Substitutions in a minibinder against a TRZ/ATZ family protein

A surface that mixes nonpolar side chains, charged groups and exposed backbone poses a chemical problem: a binder must cover it while compensating for the water it strips from polar atoms. Here that surface belongs to a TRZ/ATZ family protein from a Clostridiales bacterium, and the binder is a helical miniprotein of 64 residues. Every structure and outcome below reflects how a prediction model sees the interface, and none is a laboratory measurement.

The target sequence, possibly one domain of the protein: MNFSLSKLDTWKYQIKAGDRITLTGTVYTARDAAHLKLCALLDQGEPLPFDLQGTVIYYAGPAGTPPGKIIGSCGPTTSARMSAFVPRFLSLGIGGIIGKGEFPNQVKQAFFQAQVPYFSAVGGAGARIADSIKTLEVVAFPALGCESVKKLYVEKMPVFVAYDLQGNDIYACAKSSL

The starting binder: SREGLSPEELEALEAEERKAADKVHAPEAFRLLARKGISDAQADRLKKRVPKFTFMDIYETFYA

Predicted complex (target, then binder):
Amino acid sequence: MNFSLSKLDTWKYQIKAGDRITLTGTVYTARDAAHLKLCALLDQGEPLPFDLQGTVIYYAGPAGTPPGKIIGSCGPTTSARMSAFVPRFLSLGIGGIIGKGEFPNQVKQAFFQAQVPYFSAVGGAGARIADSIKTLEVVAFPALGCESVKKLYVEKMPVFVAYDLQGNDIYACAKSSL
Amino acid sequence: SREGLSPEELEALEAEERKAADKVHAPEAFRLLARKGISDAQADRLKKRVPKFTFMDIYETFYA
Repeated sequence: MNFSLSKLDTWKYQIKAGDRITLTGTVYTARDAAHLKLCALLDQGEPLPFDLQGTVIYYAGPAGTPPGKIIGSCGPTTSARMSAFVPRFLSLGIGGIIGKGEFPNQVKQAFFQAQVPYFSAVGGAGARIADSIKTLEVVAFPALGCESVKKLYVEKMPVFVAYDLQGNDIYACAKSSL
Repeated sequence: SREGLSPEELEALEAEERKAADKVHAPEAFRLLARKGISDAQADRLKKRVPKFTFMDIYETFYA
């Protein structure tokens, strides 16, 4: 089922951990260096270069741009590396995160308390995610090059629901199956 | 097209797509899982708990 990101608040309670869905709308890429710069601006009381409210942040790692695709990305980043940033960004009103891999339990609880979903990028996903990206604009920190913040418009970007708004997660299912 | 399908019809279509993908790609997924110490039996048990995943999705989501 395809969901519009502009209407995230209308459907986010209907999705369940383990669902496979597609997302259409605006997504922002950011990883370690971009988050550090955003935090520095926040710490200094400076305005942010874009509005975080309701945004979906994709922890994109780069891969080479496949032929005929709009974007390559910076090297792989697992979501656990971003754990220290998540509670603050949730408190700032982000709408969701797309990443790869499990967070520590305290961070998972922060998603649940904030009522913000976590989505896992699907496997083989570099090529399929690249196909879903229709436009790209650098919107912050252009000097970071491949780690600059990019505003993407995506159509039918494939994801799994990793954390739902009922407190369930797919990683607990994997552990109990071993 | 997927337009106009009921939720049940869409799920049935997606289930057939997963079966087709597994028929082609599951042997490679099992080899990759074995390199991570996950037996075929363990992968099969996990597949039952996350039935909307292919075996390649299981490898890439949980073990890659």

Each trial makes one substitution in the parent sequence, meaning the best design so far, and is compared with it.

Trial 1, I38M, changes a binder loop residue that only grazes target Leu178. The variant underperforms badly in silico and has no reliable bound pose. So faint a contact explains little, though branched isoleucine may help shape the loop.

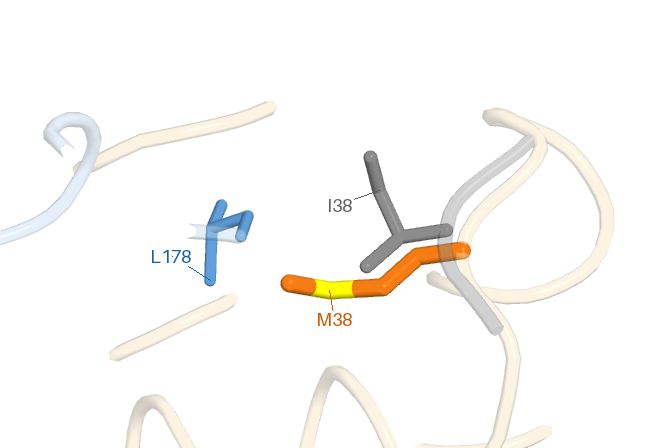
I38M near target Leu178, with the old side chain gray, the new one orange and the target blue. Dashes in these pictures mark polar contacts in a single prediction; the text counts only contacts that most of the models share.

Trial 2 is E60G. In the binder's third helix, Glu60 rests against target Gly123 and Gly124 and hydrogen bonds to the latter's backbone. The substitution is predicted to be severely damaging, and the binder's placement becomes uncertain. Glycine leaves no side chain to cover this target loop, and its flexibility may loosen the helix.

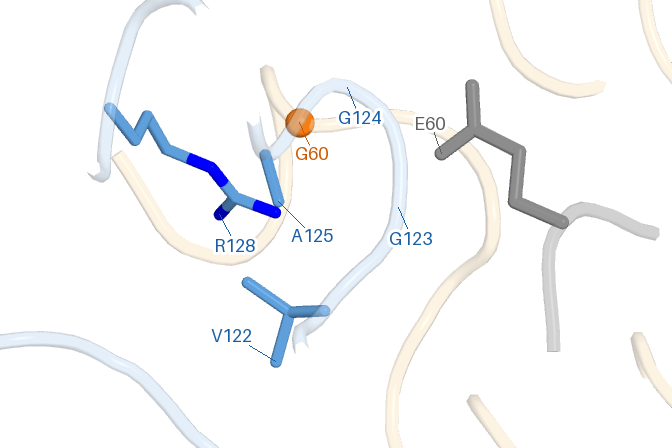
E60G overlaid on the parent's pose, near target Val122, Gly123 and Gly124.

In trial 3, Q42L replaces a glutamine in the binder's second helix that lies against target Leu178. It underperforms by a wide margin in silico, yielding no dependable complex. Pairing two leucines looks reasonable, and the contacts do not explain the loss.

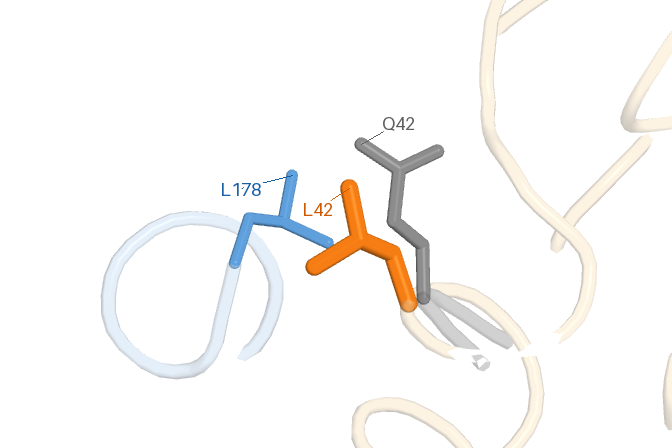
Q42L beside target Leu178.

Trial 4, E14R, reverses a charge in the binder's first helix, where Glu14 brushes target Met1. The predicted damage is large, with no clear docking arrangement. Altered electrostatics seem a likelier cause than that marginal contact.

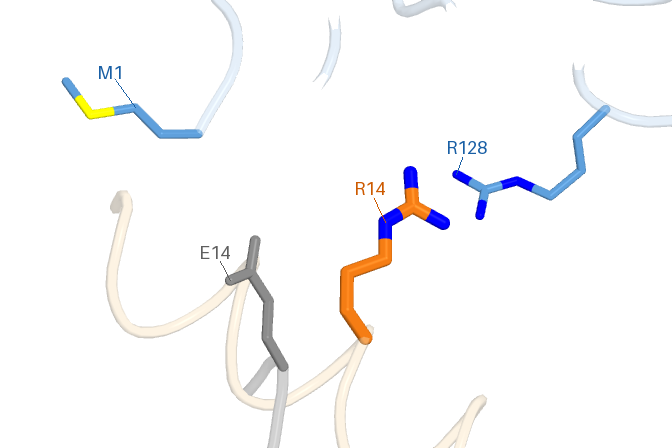
E14R with target Met1 and Arg128.

Trial 5 makes K52L at a binder loop lysine that forms a salt bridge with target Asp19. The variant underperforms in silico. Leucine only skims target Gly18, Asp19, Arg20 and Phe160, while binder Arg45 and Leu46 shift from target Ser177 to Leu178. It probably gives up the charge pair for too little packing.

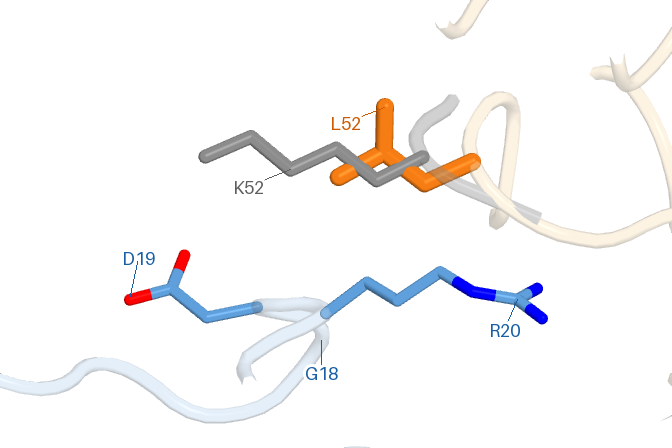
K52L near target Gly18, Asp19 and Arg20.

Trial 6, D57R, alters an aspartate in the binder's third helix that contacts target Phe160. This is predicted to be highly damaging, and no trustworthy pose emerges. Arginine's bulk, or repulsion from nearby target Arg20, could be responsible.

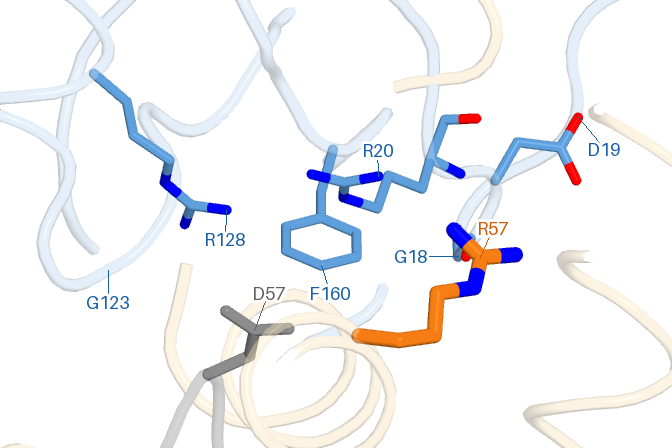
D57R overlaid on the parent's pose, near target Arg20, Arg128 and Phe160.

Trial 7 is F62V. Binder Phe62, also in the third helix, nestles against target Ile170, Tyr171 and Ala174. Valine greatly underperforms in silico, leaving the binding geometry unresolved. It is probably too short to cover this nonpolar patch, and it is also less suited to helices.

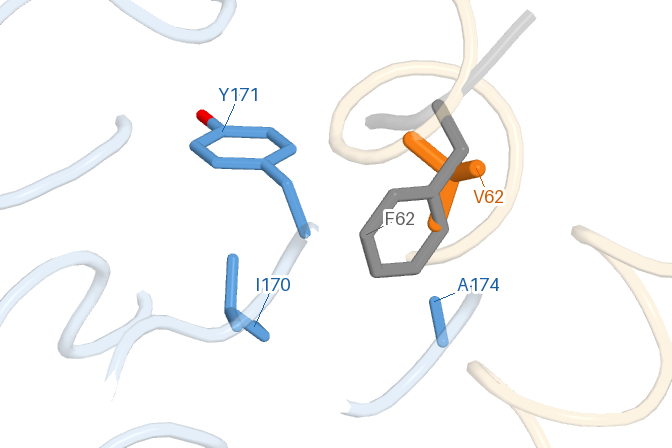
F62V facing target Ile170, Tyr171 and Ala174.

In trial 8, Y63E replaces the neighboring binder tyrosine, which has only glancing contact with target Leu178. Heavy damage is predicted, with no convincing complex. The contact offers little explanation, but the ring may support the binder's own fold.

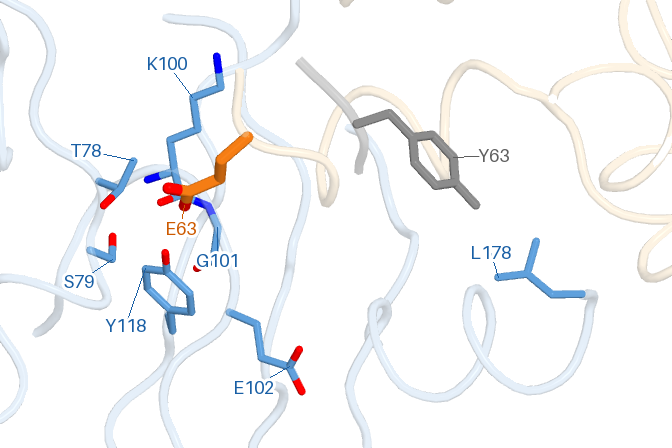
Y63E overlaid on the parent's pose, with target residues including Lys100, Glu102 and Leu178.

Trial 9, L46A, shortens a leucine in the binder's second helix that sits on target Ala174 and Ser177. The variant underperforms sharply in silico and cannot be placed reliably. Alanine's single methyl group likely leaves a gap against the target helix.

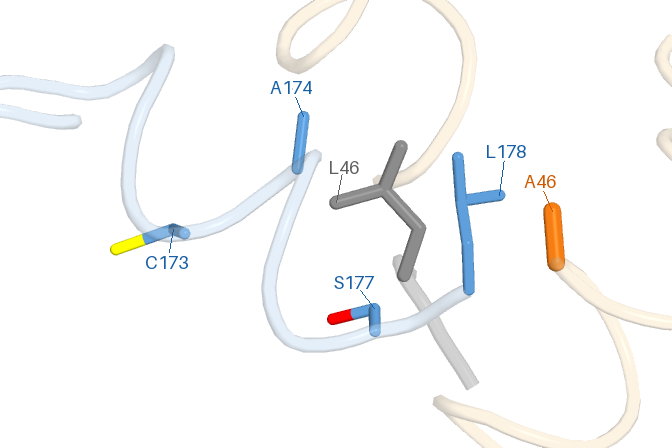
L46A overlaid on the parent's pose, near target Ala174, Ser177 and Leu178.

Trial 10, F62L, returns to the binder ring that covers target Ile170, Tyr171 and Ala174. Leucine is predicted to be very damaging. It retains Ile170 and Tyr171 but misses Ala174, and a new salt bridge from binder Asp57 to target Arg20 does not compensate. Together with valine, this suggests that the patch needs the breadth of a ring as well as hydrophobicity.

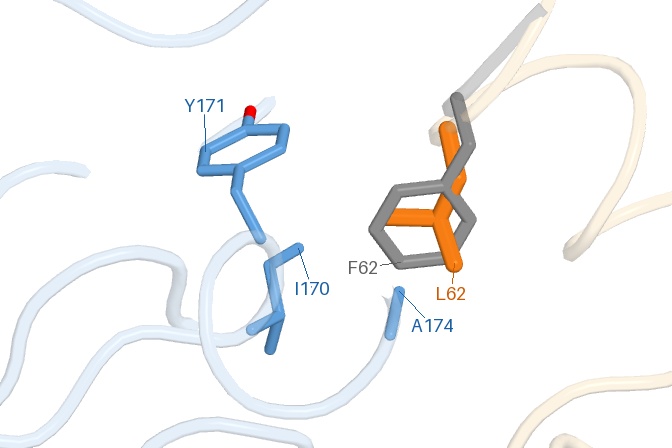
F62L facing target Ile170, Tyr171 and Ala174.

Trial 11 makes F30K in the binder's first helix, where Phe30 has no consistent contact with the target. The variant far outperforms the starting design in silico and becomes the parent sequence. Lys30 makes no lasting contact either. Elsewhere, binder Arg18 settles against target Arg20 despite their like charges, and binder Lys52 loses its salt bridge to target Asp19, so that pair appears dispensable in this background. These changes do not explain the gain. Removing a hydrophobic side chain might discourage a competing fold or docking mode.

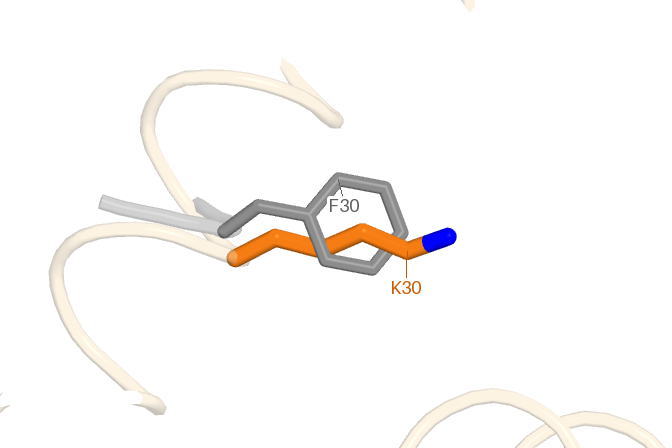
F30K, with no target residue close enough to be drawn.

Trial 12, E60T, revisits the binder glutamate, which now touches target Gly123 and hydrogen bonds to the Gly124 backbone. Threonine is predicted to be tolerated, with no real gain, and is not kept. It preserves the Gly123 contact without the hydrogen bond. A side chain that covers the loop may therefore matter more than the bond, although glycine was tested in a different parent sequence.

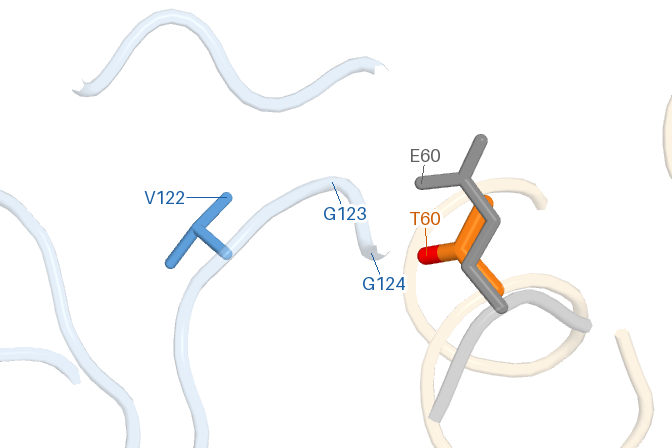
E60T beside target Val122, Gly123 and Gly124.

In trial 13, F53M changes a binder loop residue lying against target Gly18, Phe160 and Ile170. The variant performs about equally in silico, so Phe53 stays. Methionine retains Phe160 and Ile170, while the binder's second helix rearranges its contacts and Arg49 loses a hydrogen bond to target Ser176. A flexible nonpolar chain apparently can stand in for this ring.

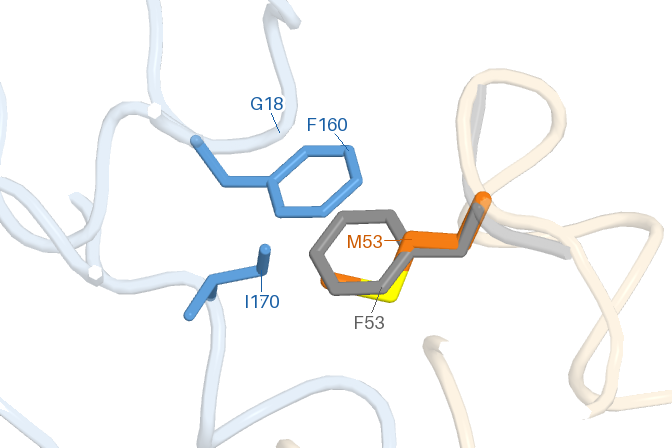
F53M among target Gly18, Phe160 and Ile170.

Trial 14, V50F, enlarges a binder loop valine that has no persistent target contact. The substitution is predicted to be advantageous and joins F30K in the parent sequence. Phe50 reaches target Ile170, Cys173 and Ala174, and binder Ile38, Arg45 and Leu46 gain contacts with target Leu178. In exchange, binder Leu46 leaves target Ser177, Phe53 leaves target Ile170, and Arg49 loses its bond to target Ser176. Fuller coverage of the target helix's nonpolar face probably outweighs these losses.

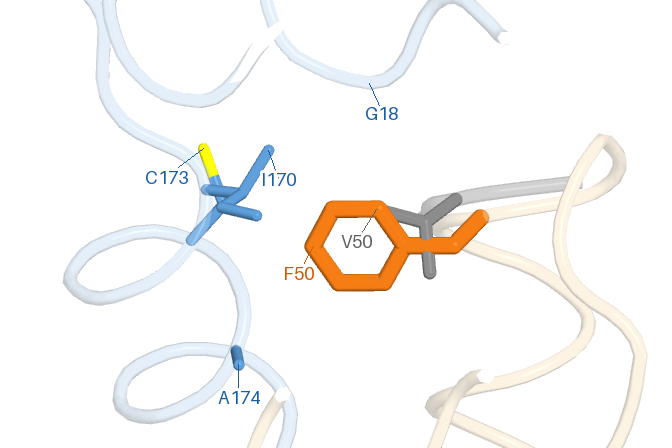
V50F with target Gly18, Ile170, Cys173 and Ala174.

Trial 15 is R45M. From the binder's second helix, Arg45 hydrogen bonds to the backbone of target Ser177 and Leu178. The change is predicted to be tolerated but brings no advantage, so arginine remains. Methionine merely brushes Ser177, and binder Ile38 loses contact with Leu178. These hydrogen bonds may add little because water can satisfy the same groups.

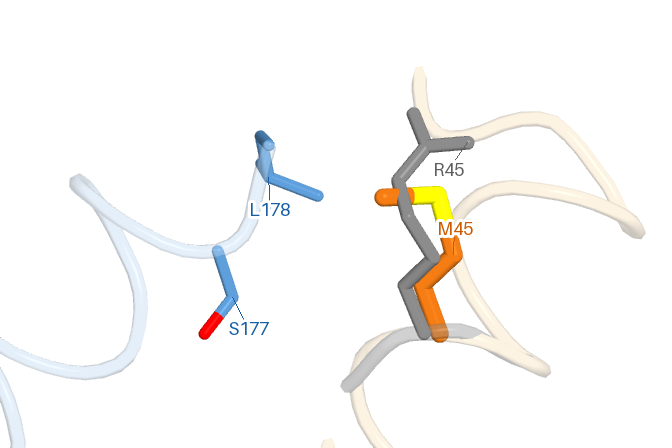
R45M near target Ser177 and Leu178.

The best design overall is F30K/V50F, which far outperforms the start in silico and has a confidently predicted interface.

Its sequence: SREGLSPEELEALEAEERKAADKVHAPEAKRLLARKGISDAQADRLKKRFPKFTFMDIYETFYA

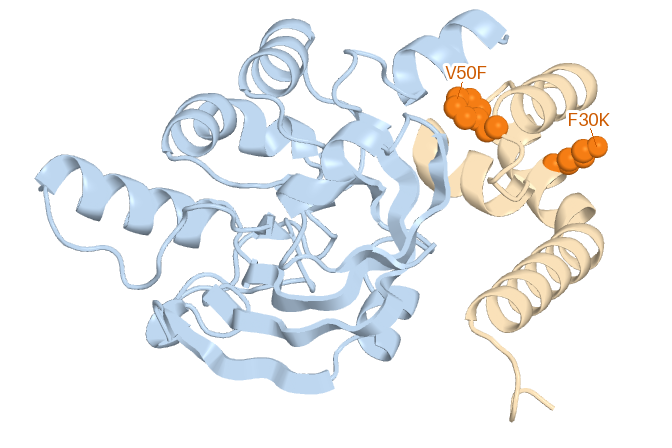
The whole F30K/V50F complex, with the target pale blue, the binder pale orange and the substituted side chains as orange spheres.

Against this target, the predictions favor broad nonpolar coverage of the helix bearing Ile170, Tyr171, Cys173 and Ala174, supplied by aromatic rings at binder positions 50 and 62 and a leucine at 46. Target Phe160 suits a large nonpolar side chain at binder position 53, either phenylalanine or methionine, alongside Asp57. Position 60 can meet target Gly123 with glutamate or threonine, while binder Ile38 and Gln42 cover target Leu178. The hydrogen bonds from positions 45 and 60 look replaceable, and away from the interface lysine is strongly favored over phenylalanine at 30.

The predictions argue against smaller aliphatic residues at binder positions 46 and 62, glycine at 60, arginine at 14 or 57, leucine at 42 or 52, methionine at 38 and glutamate at 63. All of these were tested only in the starting design, which may be more sensitive to change than its descendants.